Interface edits in a minibinder against bacterial peptide deformylase

The starting design was a 90-residue minibinder modelled along the edge of a beta sheet in bacterial peptide deformylase. Every structure here was predicted, and every change in binding was computed from those structures rather than measured.

Target sequence: MTPVTIRLYGDSVLRRKSREVKEMNRDIQKLINNMAKLMYQNKGLGLAAPQVGILKRVIVADVGDGLVSLVNPKILWRQGKDVMSEGCLSIPGINLEIKRSKEVIIEGLTKEGEKVQLGAVGLLARVLQHEIDHLDGMLIVDRVPKKIIKPIKKELDKIKATAQK

Starting design: MKKEKKEFFIKRVEEIAKETNFEKKVLNEFIEVIKKYPTKMIAIKTHEDKLTLKLLTEKNIFFYATLIEGDKNAELKSIQLTKENAKDFR

Co-folded model of the target and the binder:
Amino acid sequence: MTPVTIRLYGDSVLRRKSREVKEMNRDIQKLINNMAKLMYQNKGLGLAAPQVGILKRVIVADVGDGLVSLVNPKILWRQGKDVMSEGCLSIPGINLEIKRSKEVIIEGLTKEGEKVQLGAVGLLARVLQHEIDHLDGMLIVDRVPKKIIKPIKKELDKIKATAQK
Amino acid sequence: MKKEKKEFFIKRVEEIAKETNFEKKVLNEFIEVIKKYPTKMIAIKTHEDKLTLKLLTEKNIFFYATLIEGDKNAELKSIQLTKENAKDFR
Repeated sequence: MTPVTIRLYGDSVLRRKSREVKEMNRDIQKLINNMAKLMYQNKGLGLAAPQVGILKRVIVADVGDGLVSLVNPKILWRQGKDVMSEGCLSIPGINLEIKRSKEVIIEGLTKEGEKVQLGAVGLLARVLQHEIDHLDGMLIVDRVPKKIIKPIKKELDKIKATAQK
Repeated sequence: MKKEKKEFFIKRVEEIAKETNFEKKVLNEFIEVIKKYPTKMIAIKTHEDKLTLKLLTEKNIFFYATLIEGDKNAELKSIQLTKENAKDFR
């Protein structure tokens, strides 16, 4: 079996909307386990299924307090604003200042199929919002003004060229 | 954690207490933990006759309970969360 690699900026899969999981099964649990493993191997704080080429609404996150995995995540409530530097495993070498909510309540399913309501603050809230963006085909480059993107376009084009090889 | 978000979870636990036979002592203890501690994360998980309550404080004290409807043996437990044991409590 070929090792799963993280899809890079320029890959069309990162721009498509992921579909809801209709039924929890062993394939979804295996996907979650593989996503978590890949996230840790690459020293990331989160990963979304489109980043491994799977257009399903599945995310994982771990900001140092244990793995959170969510299927069909939906933000029920958000409050506050904060700006922090964000990178993305799909856009290596790029960091951007991204405004996000400080606090969220998210609903979804656990890996075991349990309905969960999760309240999170700070870095965990930020990472979960970042990963949910991926499910809607949104990248951090979409959350900053074009004047911020123009100086780094050459670097983005290099990443895109590498991904197509 | 903002008061409105804590109130969301307190209200949710109170609704569970009214509508189910989960042990009310444990549910009330969890509400008191929500009120008492600065909190990074709260999770309420439901599946069939099972309820799981989780709360992580800003000082990494992890409160948790697993309740089965009709069972009087549930207990709200706590542990200091570390990098070594965090995977055991996800």

The binder's first strand paired with the target's edge strand, its residues 40, 42, 44 and 46 making backbone hydrogen bonds to target Val121, Gly119, Gln117 and Lys115. Its first helix lay across target Trp77, Glu103 and Ile105, and its C-terminal tail reached target Leu67. Each candidate was made by editing the running best, initially this design.

The first candidate was Ile42→Tyr, in the first strand, where isoleucine made a backbone hydrogen bond to target Gly119. The model marked it as a far worse binder. Tyrosine kept that bond and rested against the glycine, but binder Met1 and Lys2 lost their contacts with target Val121 and Glu103. The larger ring may have displaced the binder's N-terminus.

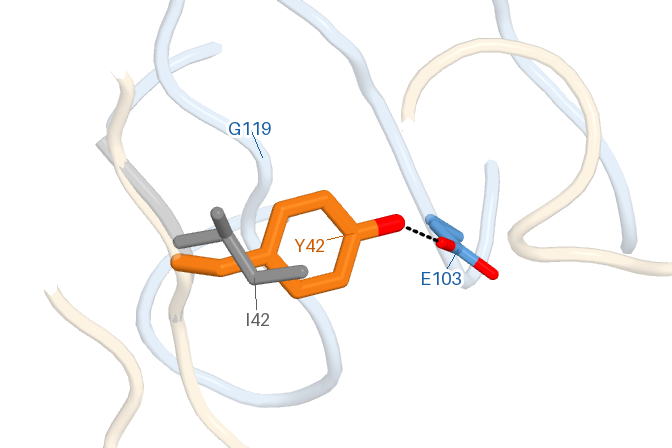
Ile42→Tyr near target Glu103 and Gly119, with the old side chain in gray, the new one in orange and target residues in blue. Here and below, any dashes link polar atoms that lie close in one sampled model; only those that persist from model to model count as bonds in the text.

Met1→Phe + Arg90→Leu changed both ends of the binder, which had touched target Val121 and Leu67 respectively. Predicted binding was preserved, and the running best stood. Leu90 settled against target Val68 and Leu118, while Phe1 only grazed target Glu103, and binder Lys2 and Lys5 both gave up some hydrogen bonding. A gain at one end may have cancelled a loss at the other.

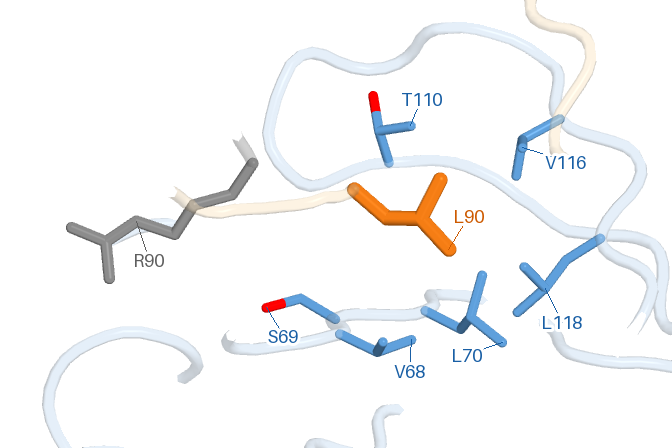
Arg90→Leu near target Val68, Val116 and Leu118, with the old binder overlaid on the new pose.

Ala43→Leu enlarged a first-strand residue that had only brushed target Val116, Gln117 and Leu118. It was worth a look, because it impaired predicted binding. Leucine made firmer contact with target Val116 and Leu118, but binder Leu81 came away from target Asp65. The extra bulk perhaps shifted how the binder sat on the sheet.

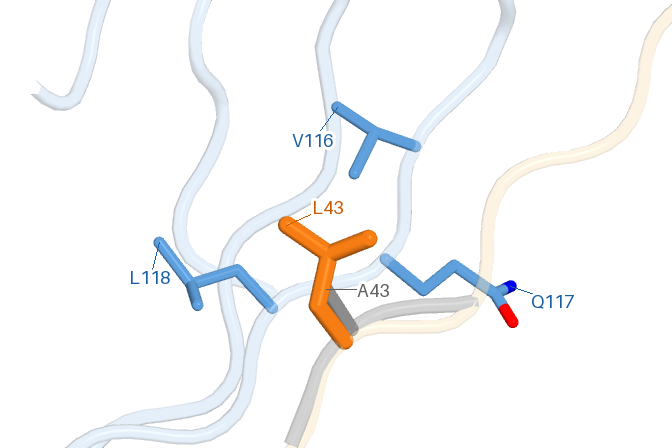
Ala43→Leu beside target Val116, Gln117 and Leu118.

Leu81→Tyr replaced a loop residue that lay against target Asp65. The prediction was a worse binder. Tyrosine found no lasting contact with the target, and binder Arg90 left target Leu67, suggesting that the leucine helped position the tail.

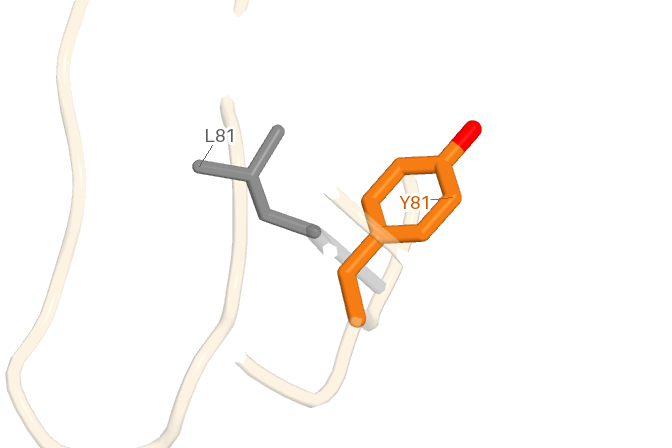
Leu81→Tyr, with the old binder overlaid on the new pose and no target residue near enough to draw.

Glu4→Thr + Phe8→Thr altered the first helix, where Glu4 skimmed target Trp77 and Gln79, and Phe8 covered target Ile105 and Gln117. Modelled binding was greatly impaired. Thr4 had no stable partner, Thr8 reached only target Ile105, and contacts from binder Lys2 and Lys5 fell away. Losing the aromatic surface and adding beta-branched residues to a helix could both have hurt.

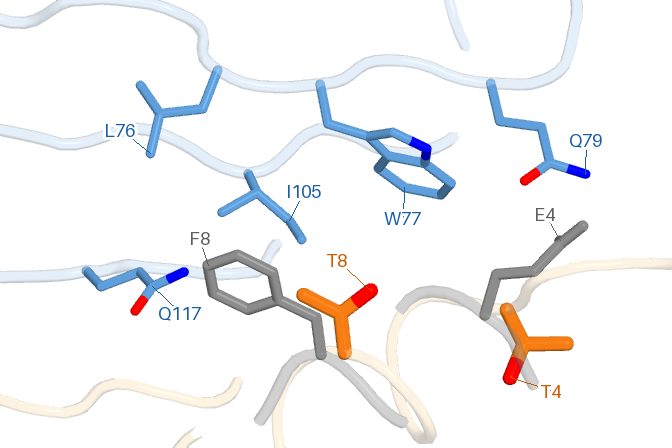
Glu4→Thr + Phe8→Thr near target Trp77, Gln79, Ile105 and Gln117.

Next came Lys5→Tyr + Ile44→Tyr. In the helix, Lys5 lay across target Trp77 and Ile105, formed a salt bridge with target Glu103 and hydrogen-bonded to the target backbone at Val104 and Ala120. In the strand, Ile44 paired with target Gln117. The combination was notable for a steep fall in predicted binding. The model could not place the binder reliably, so no contacts explained the result or separated the edits.

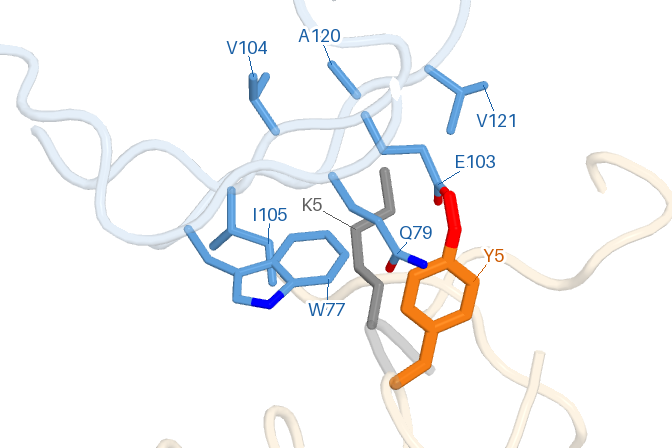
Lys5→Tyr among target Trp77, Glu103, Val104 and Ile105.

Met41→Val shortened a first-strand side chain that rested on target Leu118. This was computed to be a far worse binder, again without a dependable pose. Valine usually suits a strand, so its short reach or early branching may have been the trouble, though there were no contacts to confirm this.

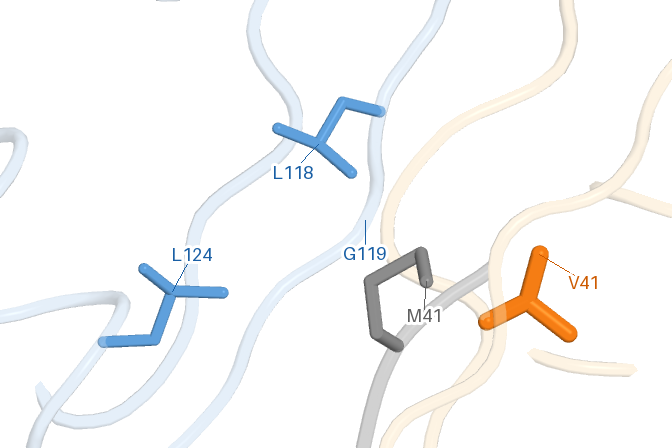
Met41→Val near target Leu118, Gly119 and Leu124, with the variant overlaid on the earlier pose.

Asn60→Gly removed a third-strand side chain in faint contact with target Asp65. Expected binding was essentially unchanged, and the edit was not kept. Glycine made no regular contact and binder Leu81 slipped off target Asp65, which suggested that losing this leucine contact was not enough to explain the earlier declines.

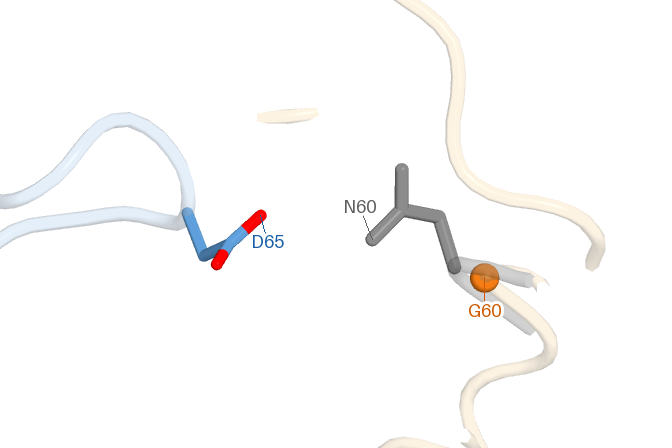
Asn60→Gly near target Asp65.

Met41→Asn + Ile42→Trp changed the strand neighbors that had touched target Leu118 and paired with target Gly119. The pair merited attention because it weakened predicted binding. Trp42 kept the backbone bond and spread over target Ile105 and Gln117 through Gly119, but Asn41 made only glancing contacts and the binder's N-terminus loosened. Crowding of the helix by tryptophan and the loss of methionine's packing were both plausible causes.

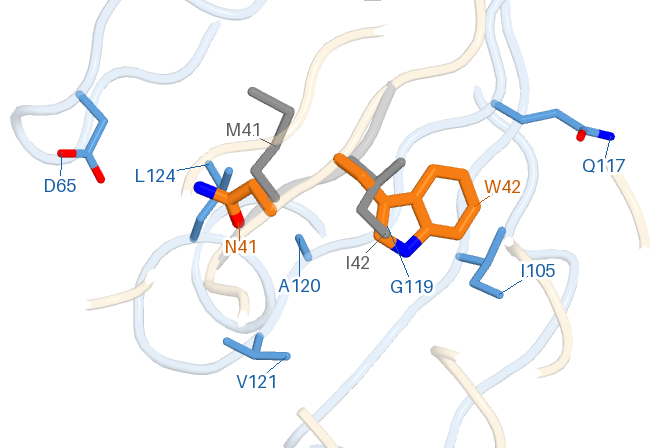
Met41→Asn + Ile42→Trp near target Asp65, Ile105, Gln117, Gly119 and Leu124.

Lys5→Met replaced the helix lysine that lay on target Trp77 and Ile105 and paired its charge with target Glu103. The model rated it a far better binder, and it became the running best. Methionine gave up the salt bridge and hydrogen bonds but nestled among target Trp77, Glu103, Val104, Ile105 and Gly119, while binder Glu4 closed onto target Trp77. This largely nonpolar patch probably suited a flexible, uncharged chain, since lysine's polar bonds may not have repaid the cost of stripping water from its charge.

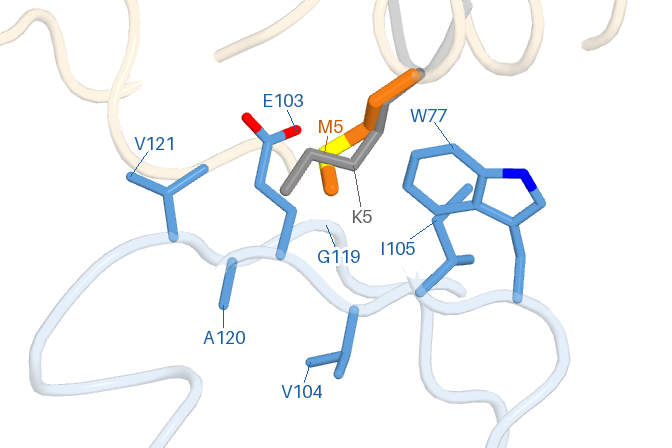
Lys5→Met among target Trp77, Glu103, Val104, Ile105 and Gly119.

With Met5 carried forward, Met41→Gln revisited the strand residue on target Leu118. Predicted binding held level, and methionine stayed. Glutamine leaned on target Leu124 instead. Set beside valine and asparagine, it suggested that a long chain, unbranched near the backbone, mattered more here than strict hydrophobicity.

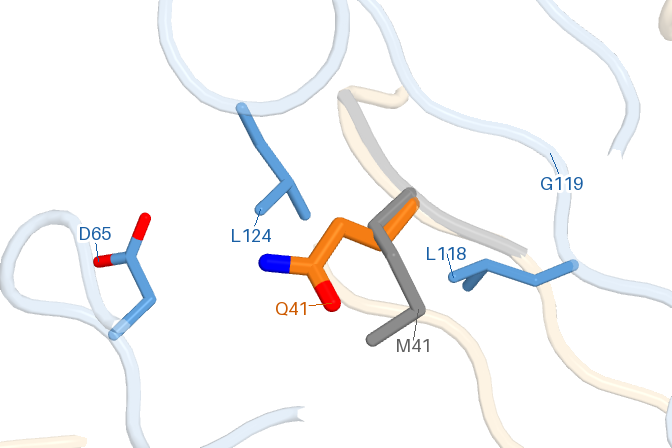
Met41→Gln near target Asp65, Leu118 and Leu124.

Lys45→Asp + Thr46→Asp edited the far end of the first strand, where Lys45 lay along target Thr110, Glu114 and Val116, and Thr46 paired with target Lys115. It was instructive because it reduced computed binding. Asp46 kept the backbone bond, but Asp45 retained packing only with target Val116 and brought a negative charge close to target Glu114. Repulsion and lost packing probably outweighed a new salt bridge from binder Lys50 to that glutamate.

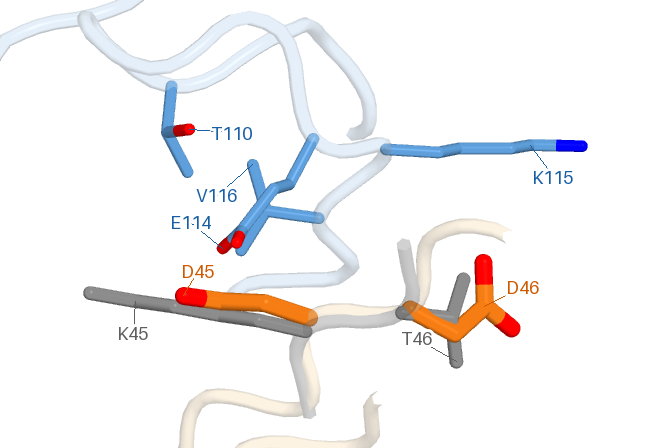
Lys45→Asp + Thr46→Asp beside target Thr110, Glu114, Lys115 and Val116.

Lys40→Tyr changed the other end of that strand, where lysine made a salt bridge to target Asp65 and a backbone bond to target Val121. The result was a much poorer predicted binder. Tyrosine kept the backbone bond but offered the aspartate only a hydrogen bond, and binder Arg90 lost touch with target Gly66 and Leu67. The positive charge seemed to matter here.

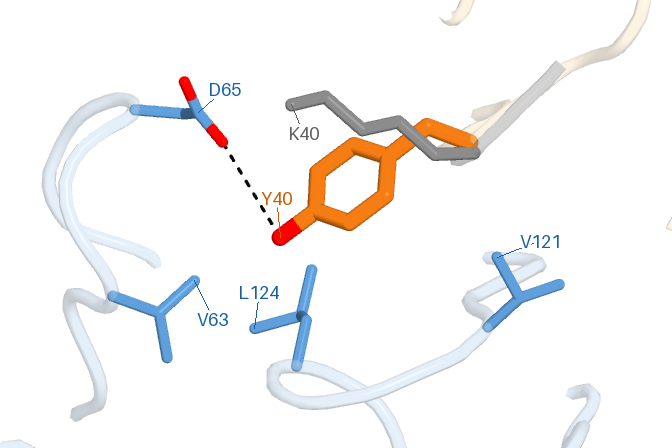
Lys40→Tyr near target Val63, Asp65, Val121 and Leu124.

Ile44→Thr + Lys50→Met altered the backbone partner of target Gln117 and a second-strand residue just within reach of target Glu114. Predicted binding was severely impaired, and no reliable pose emerged to explain why. Both candidates that replaced Ile44 ended this way, hinting that its side chain supported the strand, although it was never edited alone.

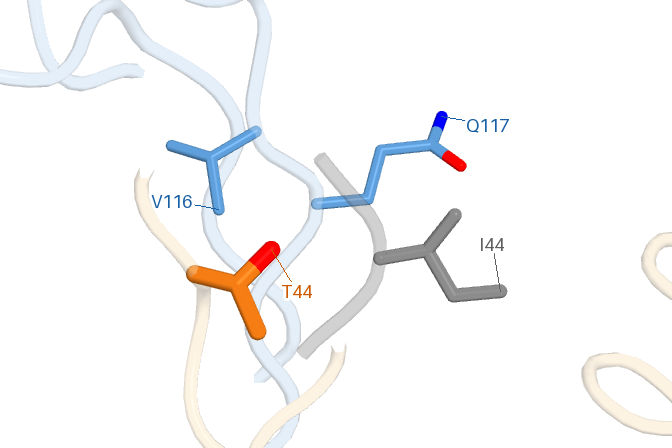
Ile44→Thr beside target Val116 and Gln117, with the variant overlaid on the earlier pose.

Val33→Ala + His47→Phe combined a second-helix position that had no lasting target contact with a first-strand position resting on target Glu114. It was worth noting because it left modelled binding about where it was, and neither edit was retained. Ala33 stayed off the interface and Phe47 met the same glutamate, so one ring apparently stood in for the other.

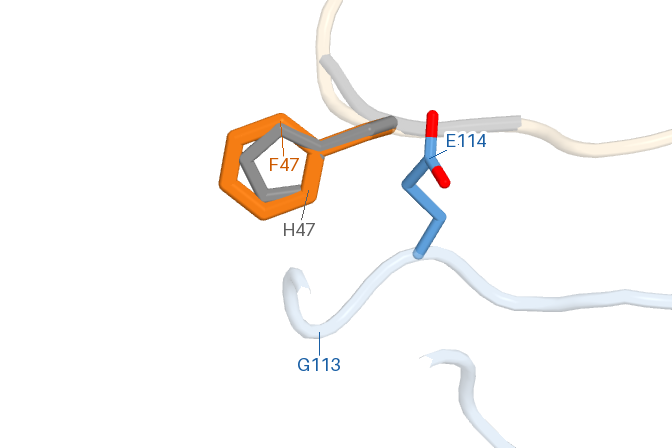
His47→Phe beside target Gly113 and Glu114.

Lys40→Tyr + Lys45→Ile replaced both the lysine bridging to target Asp65 and the one lying along target Thr110, Glu114 and Val116. The model judged it a worse binder. Tyr40 lost the salt bridge and leaned on target Leu124, while Ile45 kept its predecessor's packing. The decline was milder than with Lys40→Tyr alone, so isoleucine may have compensated in part.

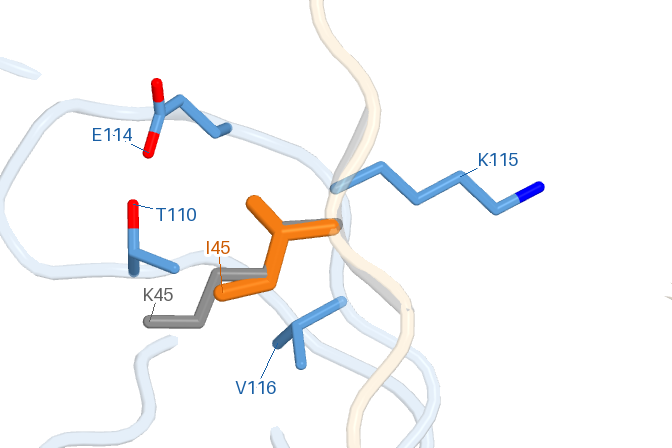
Lys45→Ile near target Thr110, Glu114 and Val116.

Lys2→Ser + Arg90→Val returned to the chain ends, where Lys2 touched target Glu103 and bonded to it through the backbone, and Arg90 lay against target Gly66 and Leu67. Predicted binding was improved, and this became the running best. Ser2 added a side-chain hydrogen bond to target Glu103. Val90 made backbone bonds with target Leu67 and Ser69 and tucked against target Val68, Val116 and Leu118. Elsewhere, binder Glu4 bonded to target Gln79, and binder Lys45 formed a salt bridge with target Glu114. Valine's liking for extended backbone and serine's short polar reach could each have helped, but neither was tested alone.

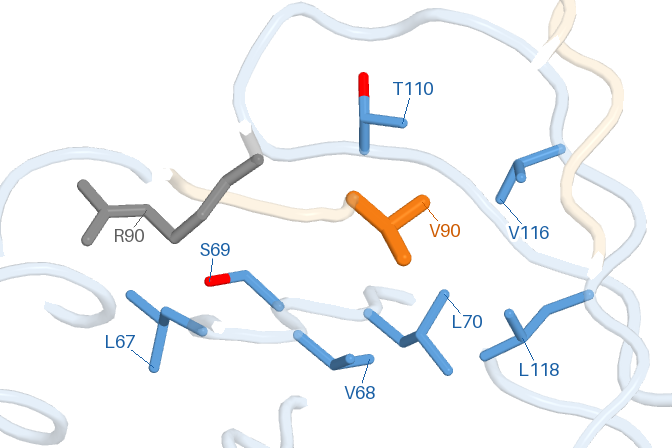
Arg90→Val near target Leu67, Val68, Ser69, Val116 and Leu118, with the old binder overlaid on the new pose.

Phe8→Trp + Glu58→Trp enlarged the helix residue on target Ile105 and Gln117 and a loop residue that grazed target Val121. Its interest lay in how little it moved predicted binding, and it was not kept. Trp8 extended to target Leu76 and Trp58 lay against target Val121, but binder Lys40 lost its backbone bond to that valine. The added surface may have been offset by poorer strand pairing.

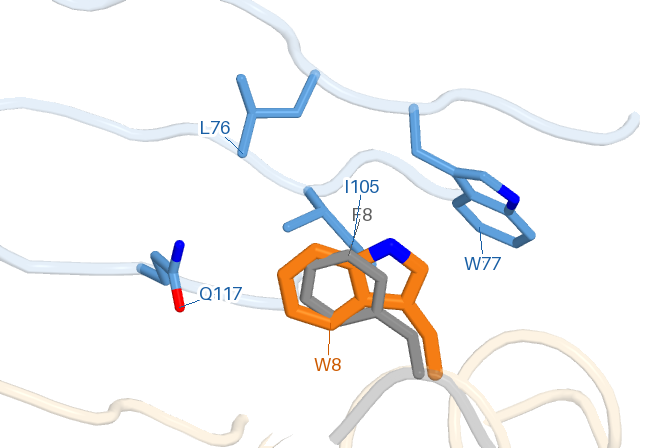
Phe8→Trp near target Leu76, Trp77, Ile105 and Gln117.

The best design overall carried Lys2→Ser + Lys5→Met + Arg90→Val. It had a confidently modelled interface and was predicted to bind far better than the start.

Final design: MSKEMKEFFIKRVEEIAKETNFEKKVLNEFIEVIKKYPTKMIAIKTHEDKLTLKLLTEKNIFFYATLIEGDKNAELKSIQLTKENAKDFV

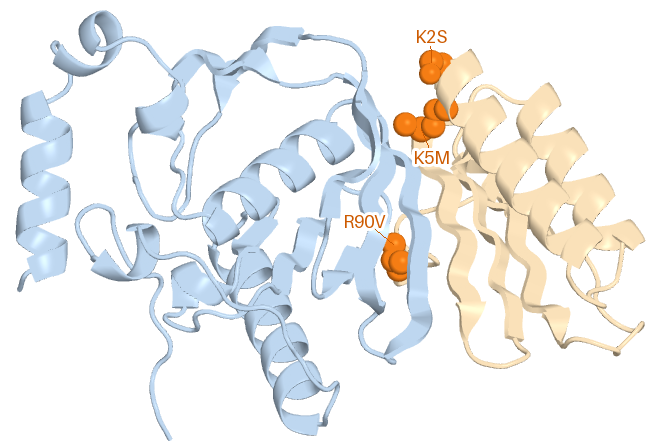
The final complex, with the target in pale blue, the binder in pale orange and the side chains of binder Ser2, Met5 and Val90 as orange spheres.

Overall, the predictions favored a binder strand paired with target Lys115 through Val121, flanked by a helix and a tail. On the helix, they preferred flexible, nonpolar methionine at binder position 5 against target Trp77 and Ile105, with aromatic residues retained at 8 and 9. On the strand, they favored a positive charge at 40 facing target Asp65, a long side chain at 41, isoleucine left at 42 and 44, a small residue at 43, and enough aliphatic surface at 45 to cover target Thr110 and Val116. At the ends, they favored a small polar residue at 2 together with valine at 90, beside target Val68 and Leu118. They disfavored extra bulk at binder positions 42, 43 and 81, short side chains at 41, threonines in the helix and acidic residues near target Glu114.